Substitutions in a minibinder against an HK97 gp10 family phage protein

The target is a phage protein of the HK97 gp10 family from Pseudoramibacter alactolyticus.

Target sequence: MSGSIIKSAEFKTAINDMLKEYGDKCEDAMAEVAPGVANATRNKVKAGAQSVVGPHATGKYVAGWQAKIDKKNGGAGFKVHNARVPGLPHLIENGHALRNGGRTRPRKHIEPVNEWAQEEFVERLKRKLS

Starting binder sequence: MSLFERLKRQFIKYVPEEEAKEALILLIILYAMGKYKPEARELAKKVAEQISEDIEKYEGDEEKIAEAIVNAIRESKENIFKLMRQ

Folding the sequences together gives this model.
Amino acid sequence: MSGSIIKSAEFKTAINDMLKEYGDKCEDAMAEVAPGVANATRNKVKAGAQSVVGPHATGKYVAGWQAKIDKKNGGAGFKVHNARVPGLPHLIENGHALRNGGRTRPRKHIEPVNEWAQEEFVERLKRKLS
Amino acid sequence: MSLFERLKRQFIKYVPEEEAKEALILLIILYAMGKYKPEARELAKKVAEQISEDIEKYEGDEEKIAEAIVNAIRESKENIFKLMRQ
């Protein structure tokens, strides 16, 4: 029974062989791609942050955005976070309750960039592994 | 022809090509992270177990197997990305 990878133990073997062929190369590719995507993600979040805080802000929120690469993860991961005002991103993004019973408006500027970054990482990785 | 292309061609008989490509790349990413991160290794085991169950359950039905495999991997996409950020 040959020809169909999908329908038997042949699938498990083919997947394992693909993972062995590409797994170690993927680590190097991810380490190569991650810094560029992390930096671009940070810059996009900073631009969105500037837009939502307006021209009269002290600049602390915008300046606080940083990217961090997790070297222990084989270069596969990064995070973008606000090191200066770590509690504020959630409040701005999602809105928060006011003492008078109302709420501030949600101002999305992080979630769209996270969505972009996830897709961009996969796209750059596809080019490196192709 | 690479093994990645051979596998992709089997899936695109039954699922959209971009979904198949994405699923295979996500699986490669998850496997690579699993070499260093226990949480990624556990997620990879759960995905592999689900795939094995679906292959046995739908044996003989190539379309259902292909759809189940692609869906199992894609349903883990957000968790894979969360692990990348940790």
């Amino acid at each position: 029974m040959s020809g169909s990878i999908i329908k038997s133990a042949e699938f498990k073997t083919a997947i394992n062989d693909m993972l062995k062929e590409y797994g170690d190369k993927c680590e190097d590719a991810m380490a190569e791609v991650a810094p560029g995507v992390a930096n671009a993600t940070r810059n996009k979040v900073k631009a969105g942050a500037q837009s939502v805080v307006g021209p009269h802000a002290t600049g602390k929120y915008v300046a606080g955005w940083q990217a961090k690469i997790d070297k222990k993860n084989g270069g596969a991961g990064f995070k973008v976070h606000n090191a200066r005002v770590p509690g504020l991103p959630h409040l701005i993004e999602n809105g928060h309750a006011l003492r008078n019973g109302g709420r501030t408006r949600p101002r999305k500027h992080i979630e769209p960039v996270n969505e972009w970054a996830q897709e961009e990482f996969v796209e750059r990785l596809k080019r490196k592994l192709s | 022809m690479s093994l990645f292309e051979r596998l992709k061609r089997q899936f695109i008989k039954y699922v959209p090509e971009e979904e198949a490509k994405e699923a295979l790349i996500l699986l490669i990413i998850l496997y690579a992270m699993g070499k260093y991160k226990p949480e990624a290794r556990e997620l990879a085991k759960k995905v592999a177990e689900q795939i094995s169950e679906d292959i046995e359950k739908y044996e003989g039905d190539e379309e259902k197997i292909a759809e189940a495999i692609v869906n199992a991997i894609r349903e883990s996409k957000e968790n894979i990305f969360k692990l990348m950020r940790q």

Every structure and binding effect described here is predicted by computation, not measured in a laboratory.

1. Q: Binder L7 rests on target I5, A14, I15 and M18, binder M33 on target A76, and binder F81 on target Q118 and V122. Do L7→M, M33→N and F81→H leave predicted affinity intact? A: No, it drops sharply, and the starting design remains the template. The variant cannot be placed reliably on the target. Making two hydrophobic contacts more polar may be responsible, but no substitution is tested alone.

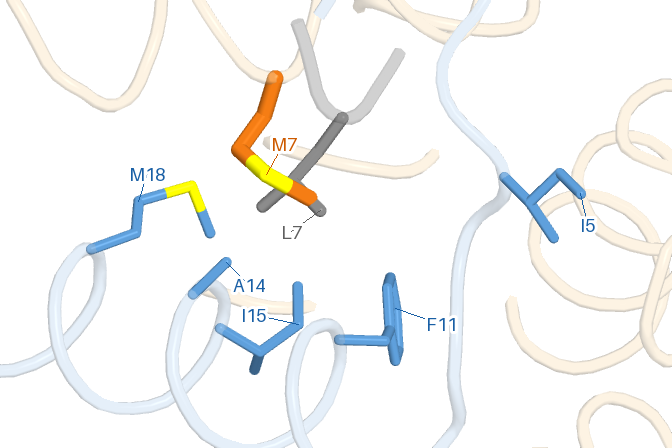
Binder L7→M, with the old side chain in gray, the new one in orange and target I5, F11, A14, I15 and M18 in blue. Dashes in these pictures mark polar contacts in a single prediction; only those that persist from model to model count as bonds in the text.

2. Q: Binder K21, on helix 2, lies near the like-charged target K126, while binder E62, on helix 4, hydrogen-bonds to target S4 and touches K7. Is the K21→E, E62→P variant predicted to be tighter or looser than the template? A: Much tighter, and it becomes the template. Binder E21 forms a salt bridge with target K126, and P62 has no lasting target contact. Turning repulsion into attraction is a likely reason, though the proline may contribute.

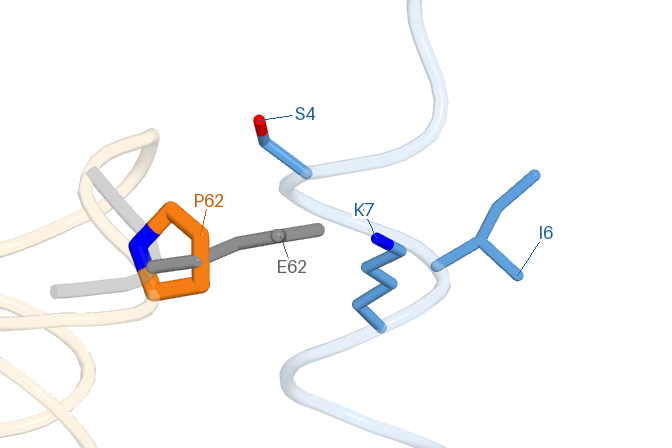
Binder E62→P beside target S4, I6 and K7.

3. Q: Binder Y36 lies against target E27 and N73, and binder F81 against target Q118, F121 and V122. With Y36→L and F81→A, would you expect a stronger or weaker binder? A: Far weaker, by prediction. L36 keeps only target N73, and A81 only target Q118. The smaller side chains probably cannot cover the surface that the two rings span.

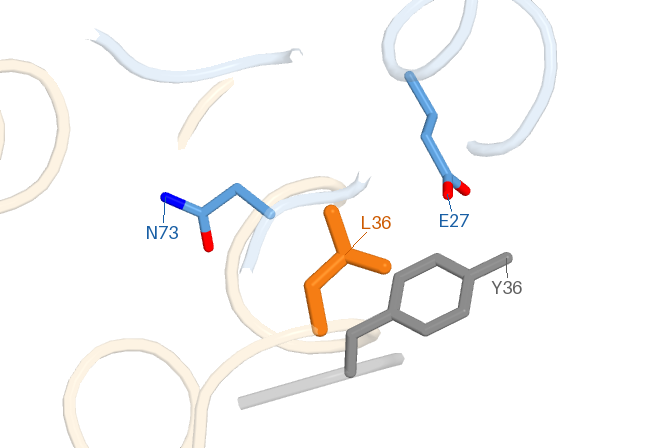
Binder Y36→L beside target E27 and N73.

4. Q: Binder L3, on helix 1, touches target D17, M18 and E21. Does L3→S leave predicted affinity unchanged? A: No, it increases, and the substitution joins the template. S3 still touches target M18 and now makes hydrogen bonds to target E21, one involving the backbone. A small polar residue plausibly suits this acidic patch.

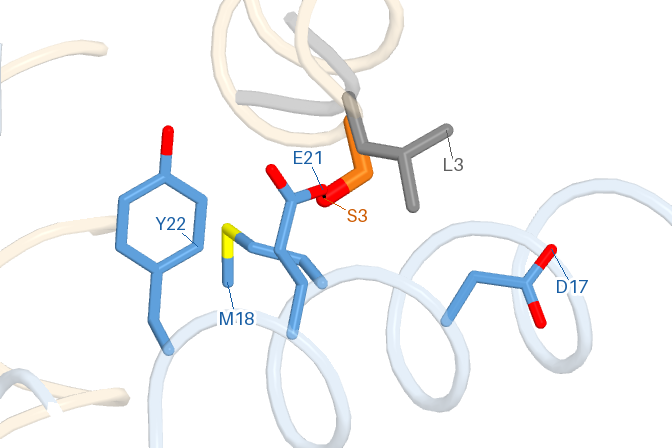
Binder L3→S among target D17, M18, E21 and Y22.

5. Q: Binder S3 contacts target M18 and E21, and binder I55, on helix 3, sits against target S8 and K12. Is the S3→N, I55→L variant modelled as tighter or looser? A: Neither; it roughly matches the template, which stays. N3 preserves the hydrogen bonds to target E21 and also touches D17. L55 keeps both neighbours, adding target F11 and a backbone hydrogen bond to S8. Each substitution seems to conserve the chemistry of its site.

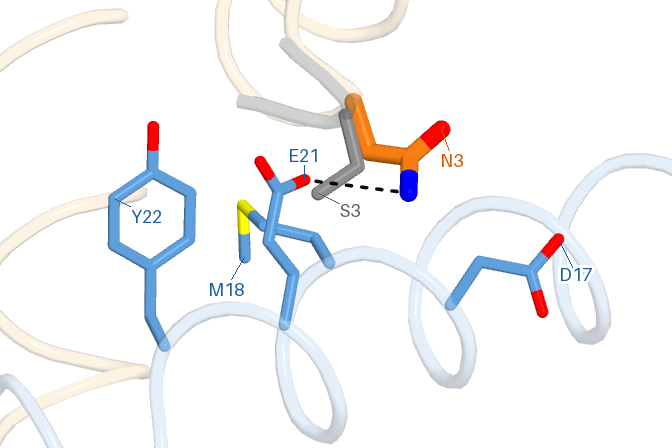
Binder S3→N among target D17, M18, E21 and Y22.

6. Q: Binder E21 pairs with target K126, while binder E22 and L26 only graze target V122. Would E21→D, E22→K and L26→V give stronger or weaker predicted binding? A: Weaker. K22 gains a salt bridge to target E119 and V26 settles against target V122, but D21 loses the bridge to target K126. Aspartate may be too short, although the three effects cannot be separated.

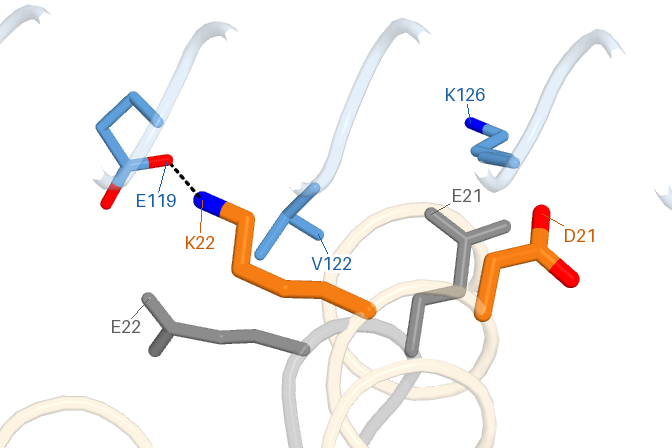
Binder E21→D and E22→K near target E119, V122 and K126.

7. Q: Binder E22 makes only glancing contact with target V122. Does predicted affinity survive E22→D intact? A: No, it drops. The binder shifts on the target, with D22 bridging to target K126 but also approaching the like-charged E123. Binder S2 loses its hydrogen bond to target Y22, and binder S3 leaves target M18. The rearrangement may cost more than the new bridge returns.

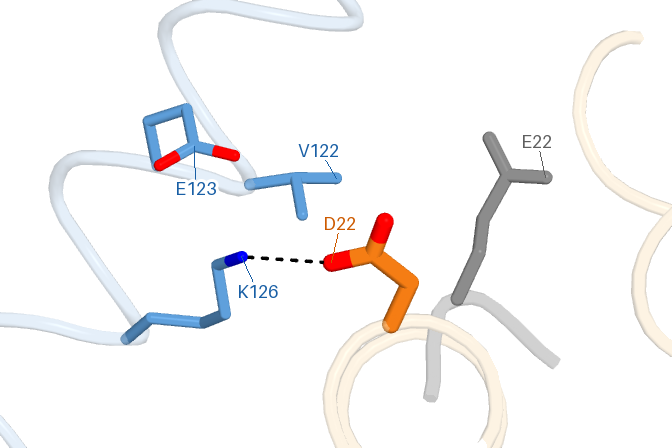
Binder E22→D near target V122, E123 and K126.

8. Q: Binder S3 contacts target M18 and E21, and binder I29, on helix 2, nestles against target M30, F121 and L125. Is the S3→L, I29→M variant tighter or looser in the model? A: Neither; predicted affinity is about level, and the template stays. M29 keeps the same hydrophobic partners, while L3 touches target D17 and E21 without hydrogen bonds. Given trial 4, methionine might be offsetting a loss at position 3, but the contacts do not show how.

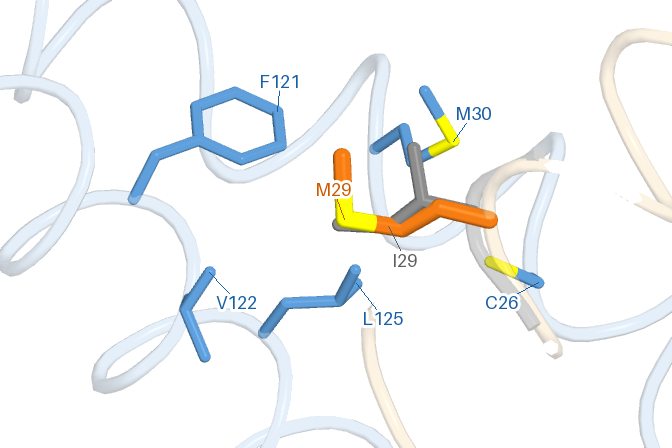
Binder I29→M among target C26, M30, F121, V122 and L125.

9. Q: On binder helix 2, L24 touches target M18 and K35 forms a salt bridge with target D24. Would you expect L24→A with K35→R to strengthen or weaken binding? A: The prediction is weaker binding. R35 bridges to both target D24 and E27, but A24 scarcely reaches target M18, and binder F4 and L7 lose packing as well. The lost hydrophobic contact probably outweighs the added charge pair.

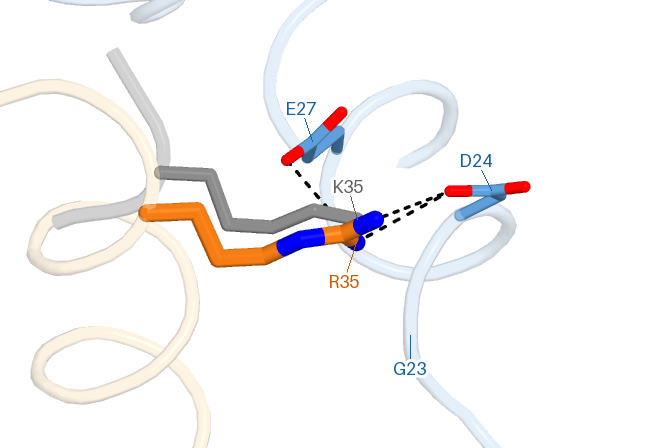
Binder K35→R beside target G23, D24 and E27.

10. Q: Binder Q10, on helix 1, leans on target I6. Does Q10→L leave computed affinity intact? A: Yes, it is about the same, and the template keeps Q10. Leucine rests on target E10 and F11 instead, apparently exchanging one contact for others of similar worth.

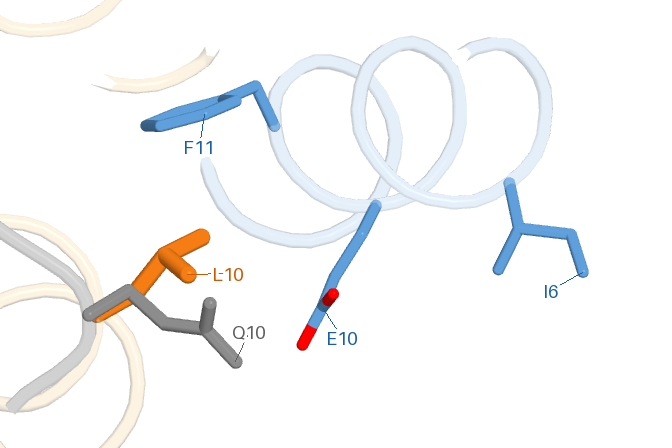
Binder Q10→L near target I6, E10 and F11.

11. Q: Binder S3 contacts target M18 and E21, binder Y36 lies on target E27 and N73, and the binder's terminal Q86 brushes target D70 and N73. Is the S3→L, Y36→N, Q86→D variant predicted to be tighter or looser? A: Looser. L3 touches target D17 and M18 but gives up the hydrogen bonds, N36 retains only target N73, and D86 has no stable contact. As in trial 3, removing the tyrosine may hurt, but neither trial isolates it.

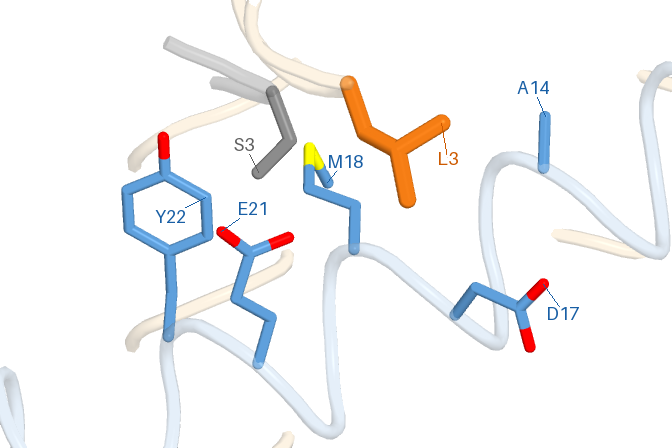
Binder S3→L among target A14, D17, M18, E21 and Y22.

12. Q: Binder F4 sits against target M18 and Y22, binder L26 grazes target V122, and binder M84, on helix 4, meets target F121. Would F4→V, L26→M and M84→A make a stronger or weaker binder? A: A far weaker one in the prediction, with no dependable bound arrangement. Shrinking two large hydrophobic side chains plausibly removes support from helices 1 and 4 at once.

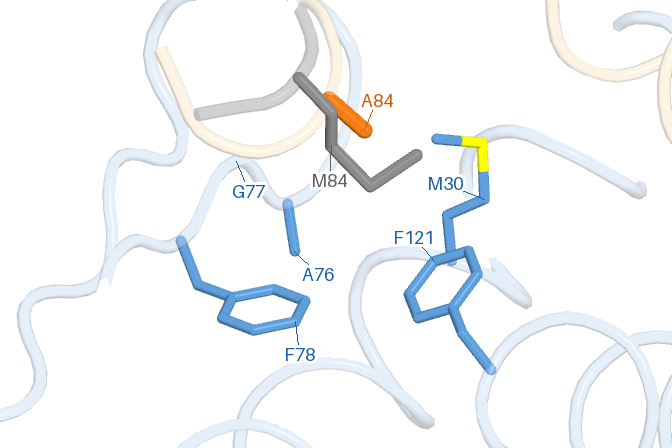
Binder M84→A, laid onto the template's pose, near target M30, A76, G77, F78 and F121.

13. Q: Binder S3 contacts target M18 and E21, and binder Q10 touches target I6. Do S3→R and Q10→K preserve predicted affinity? A: No, it falls. R3 lies against target Y22 and the like-charged K25, while K10 touches target M18 and bridges to target E21. Binder F4 and L7 change partners too, suggesting that the new charges draw helix 1 out of a better position.

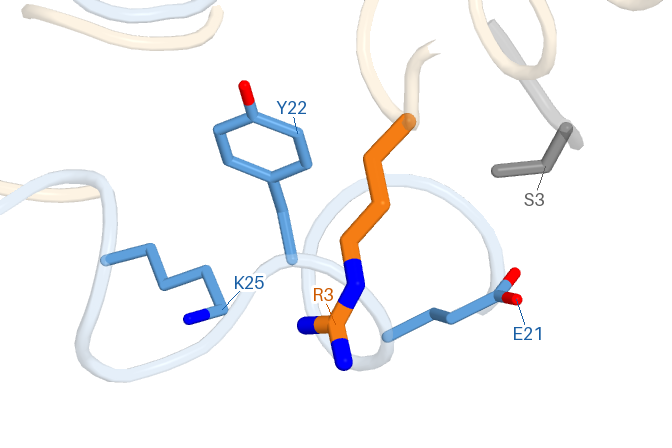
Binder S3→R, with the template laid onto the variant's pose, near target E21, Y22 and K25.

14. Q: Binder E21 lies against target K126 and forms a salt bridge with it. Is the E21→Q variant computed to be tighter or looser? A: Looser. Q21 still touches target K126, but the bridge is gone. Glutamine is nearly the same size as glutamate, so this lone substitution points to the negative charge as what matters. Trial 6 suggests that the charge also needs enough reach.

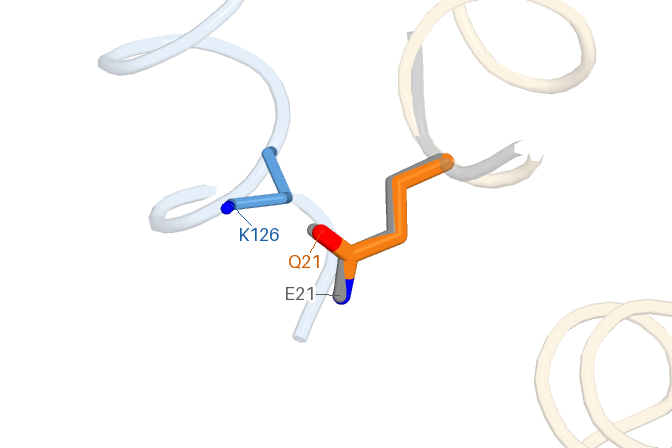
Binder E21→Q beside target K126.

15. Q: Binder K35 pairs with target D24, binder E78 hydrogen-bonds to target Q118, and binder M84 rests on target F121. With K35→N, E78→T and M84→S, is predicted binding stronger or weaker? A: Weaker. N35 trades the salt bridge for a hydrogen bond to target E27, T78 has no persistent contact, and S84 only skims target D70, G77 and F78. Any of these losses could contribute.

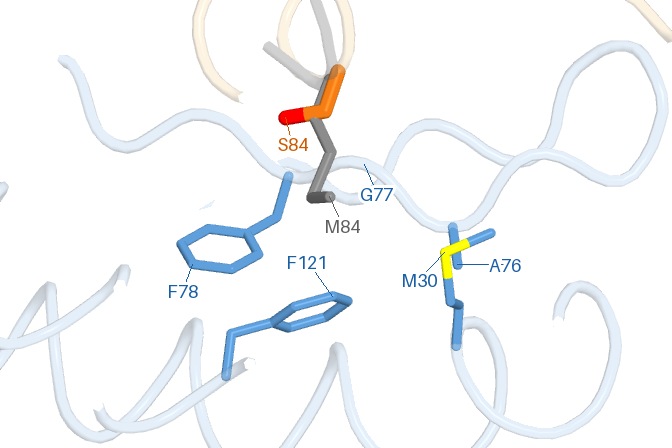
Binder M84→S near target M30, A76, G77, F78 and F121.

16. Q: Binder M84 meets the ring of target F121. Does M84→W leave modelled affinity intact? A: No, it drops steeply. W84 touches target G77, F78 and F121 and hydrogen-bonds to the backbone of A76. However, binder K77 and E78 lose target Q118, and binder F81 loses target F121. The bulky ring seems to win its own contacts at the expense of its neighbours on helix 4.

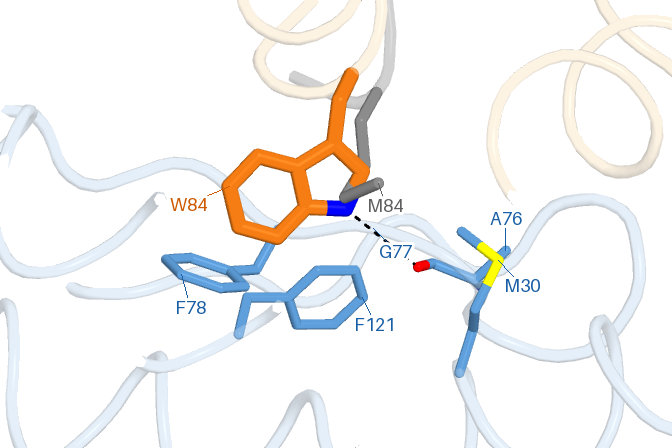
Binder M84→W near target M30, A76, G77, F78 and F121.

17. Q: Binder I29 sits among target M30, F121 and L125, and binder K37, in a loop, touches target N73. Is the I29→K, K37→M variant predicted to be tighter or looser? A: Much looser, and the model finds no trustworthy placement for it. Putting a charge into a hydrophobic cluster is the likely cause, though K37→M may share the blame.

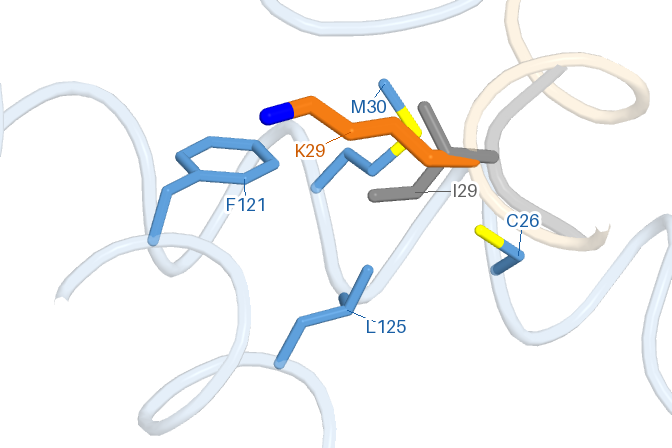
Binder I29→K, laid onto the template's pose, among target C26, M30, F121 and L125.

18. Q: Binder M84 lies against target F121. With M84→L, would you expect a stronger or weaker binder? A: Neither; predicted binding is comparable, and the template keeps methionine. L84 holds on to target F121 and also touches A76 and G77. Taken with the alanine, serine and tryptophan variants, this suggests a site suited to a medium-sized hydrophobic side chain.

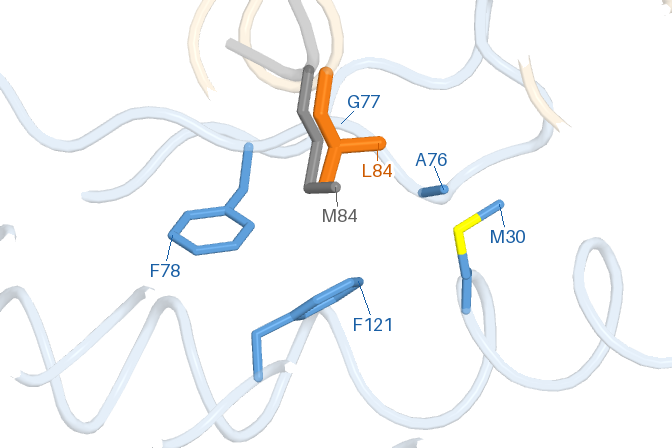
Binder M84→L near target M30, A76, G77, F78 and F121.

19. Q: Binder F11 rests on the target's own F11, which binder A66 just brushes, and binder I28, on helix 2, contacts target M18, Y22 and C26. Do F11→L, I28→L and A66→G leave predicted affinity unchanged? A: No, it increases, and all three enter the template. L11 and G66 contact target F11 much as before, while L28 keeps its partners and adds target L19. Leucine's different branching may fit this hydrophobic surface better, but the gain belongs to the three substitutions together.

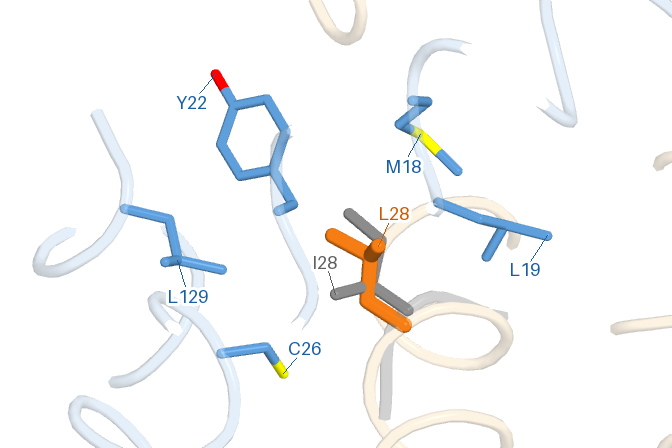
Binder I28→L among target M18, L19, Y22, C26 and L129.

The best design overall carries L3→S, F11→L, K21→E, I28→L, E62→P and A66→G. It is predicted to bind far better than the starting design, with a confidently modelled interface.

Final binder sequence: MSSFERLKRQLIKYVPEEEAEEALILLLILYAMGKYKPEARELAKKVAEQISEDIEKYEGDPEKIGEAIVNAIRESKENIFKLMRQ

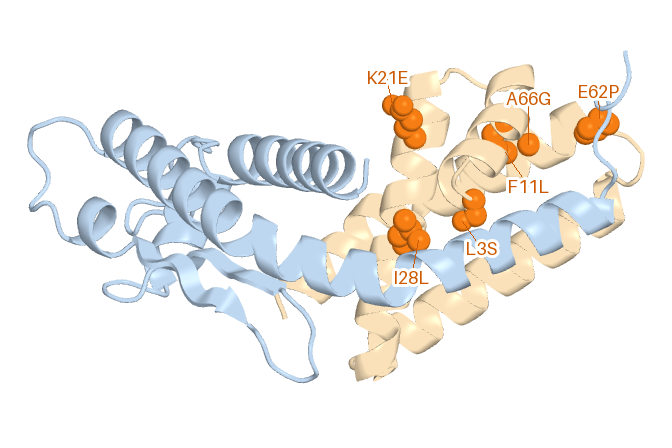
The final complex, with the target in pale blue, the binder in pale orange and the side chains that differ from the start as orange spheres.

The predictions favor a broad hydrophobic face against this target's helices. Binder F4, L7, L24, L27, L28 and Y31 cover the stretch from target A14 to C26, and binder L11, I65 and I69 gather around target F11. Binder I25, I29, F81 and M84 cover target M30, F121, V122 and L125. Positions 29 and 84 appear to want medium-sized hydrophobic side chains. The rings at binder positions 4, 36 and 81 look worth keeping, though each is changed only alongside other residues.

Around that face, the predictions favor matched polar partners. The clearest is glutamate at binder position 21, opposite target K126. Serine, or perhaps asparagine, suits binder position 3 beside target E21, and the best design retains K35 opposite target D24 and E27. The changes to avoid are shrinking the hydrophobic anchors, placing a charge at position 29, crowding position 84 with tryptophan, neutralizing position 21 and shortening E22 to aspartate. A new salt bridge does little for predicted binding when existing contacts are given up to make it.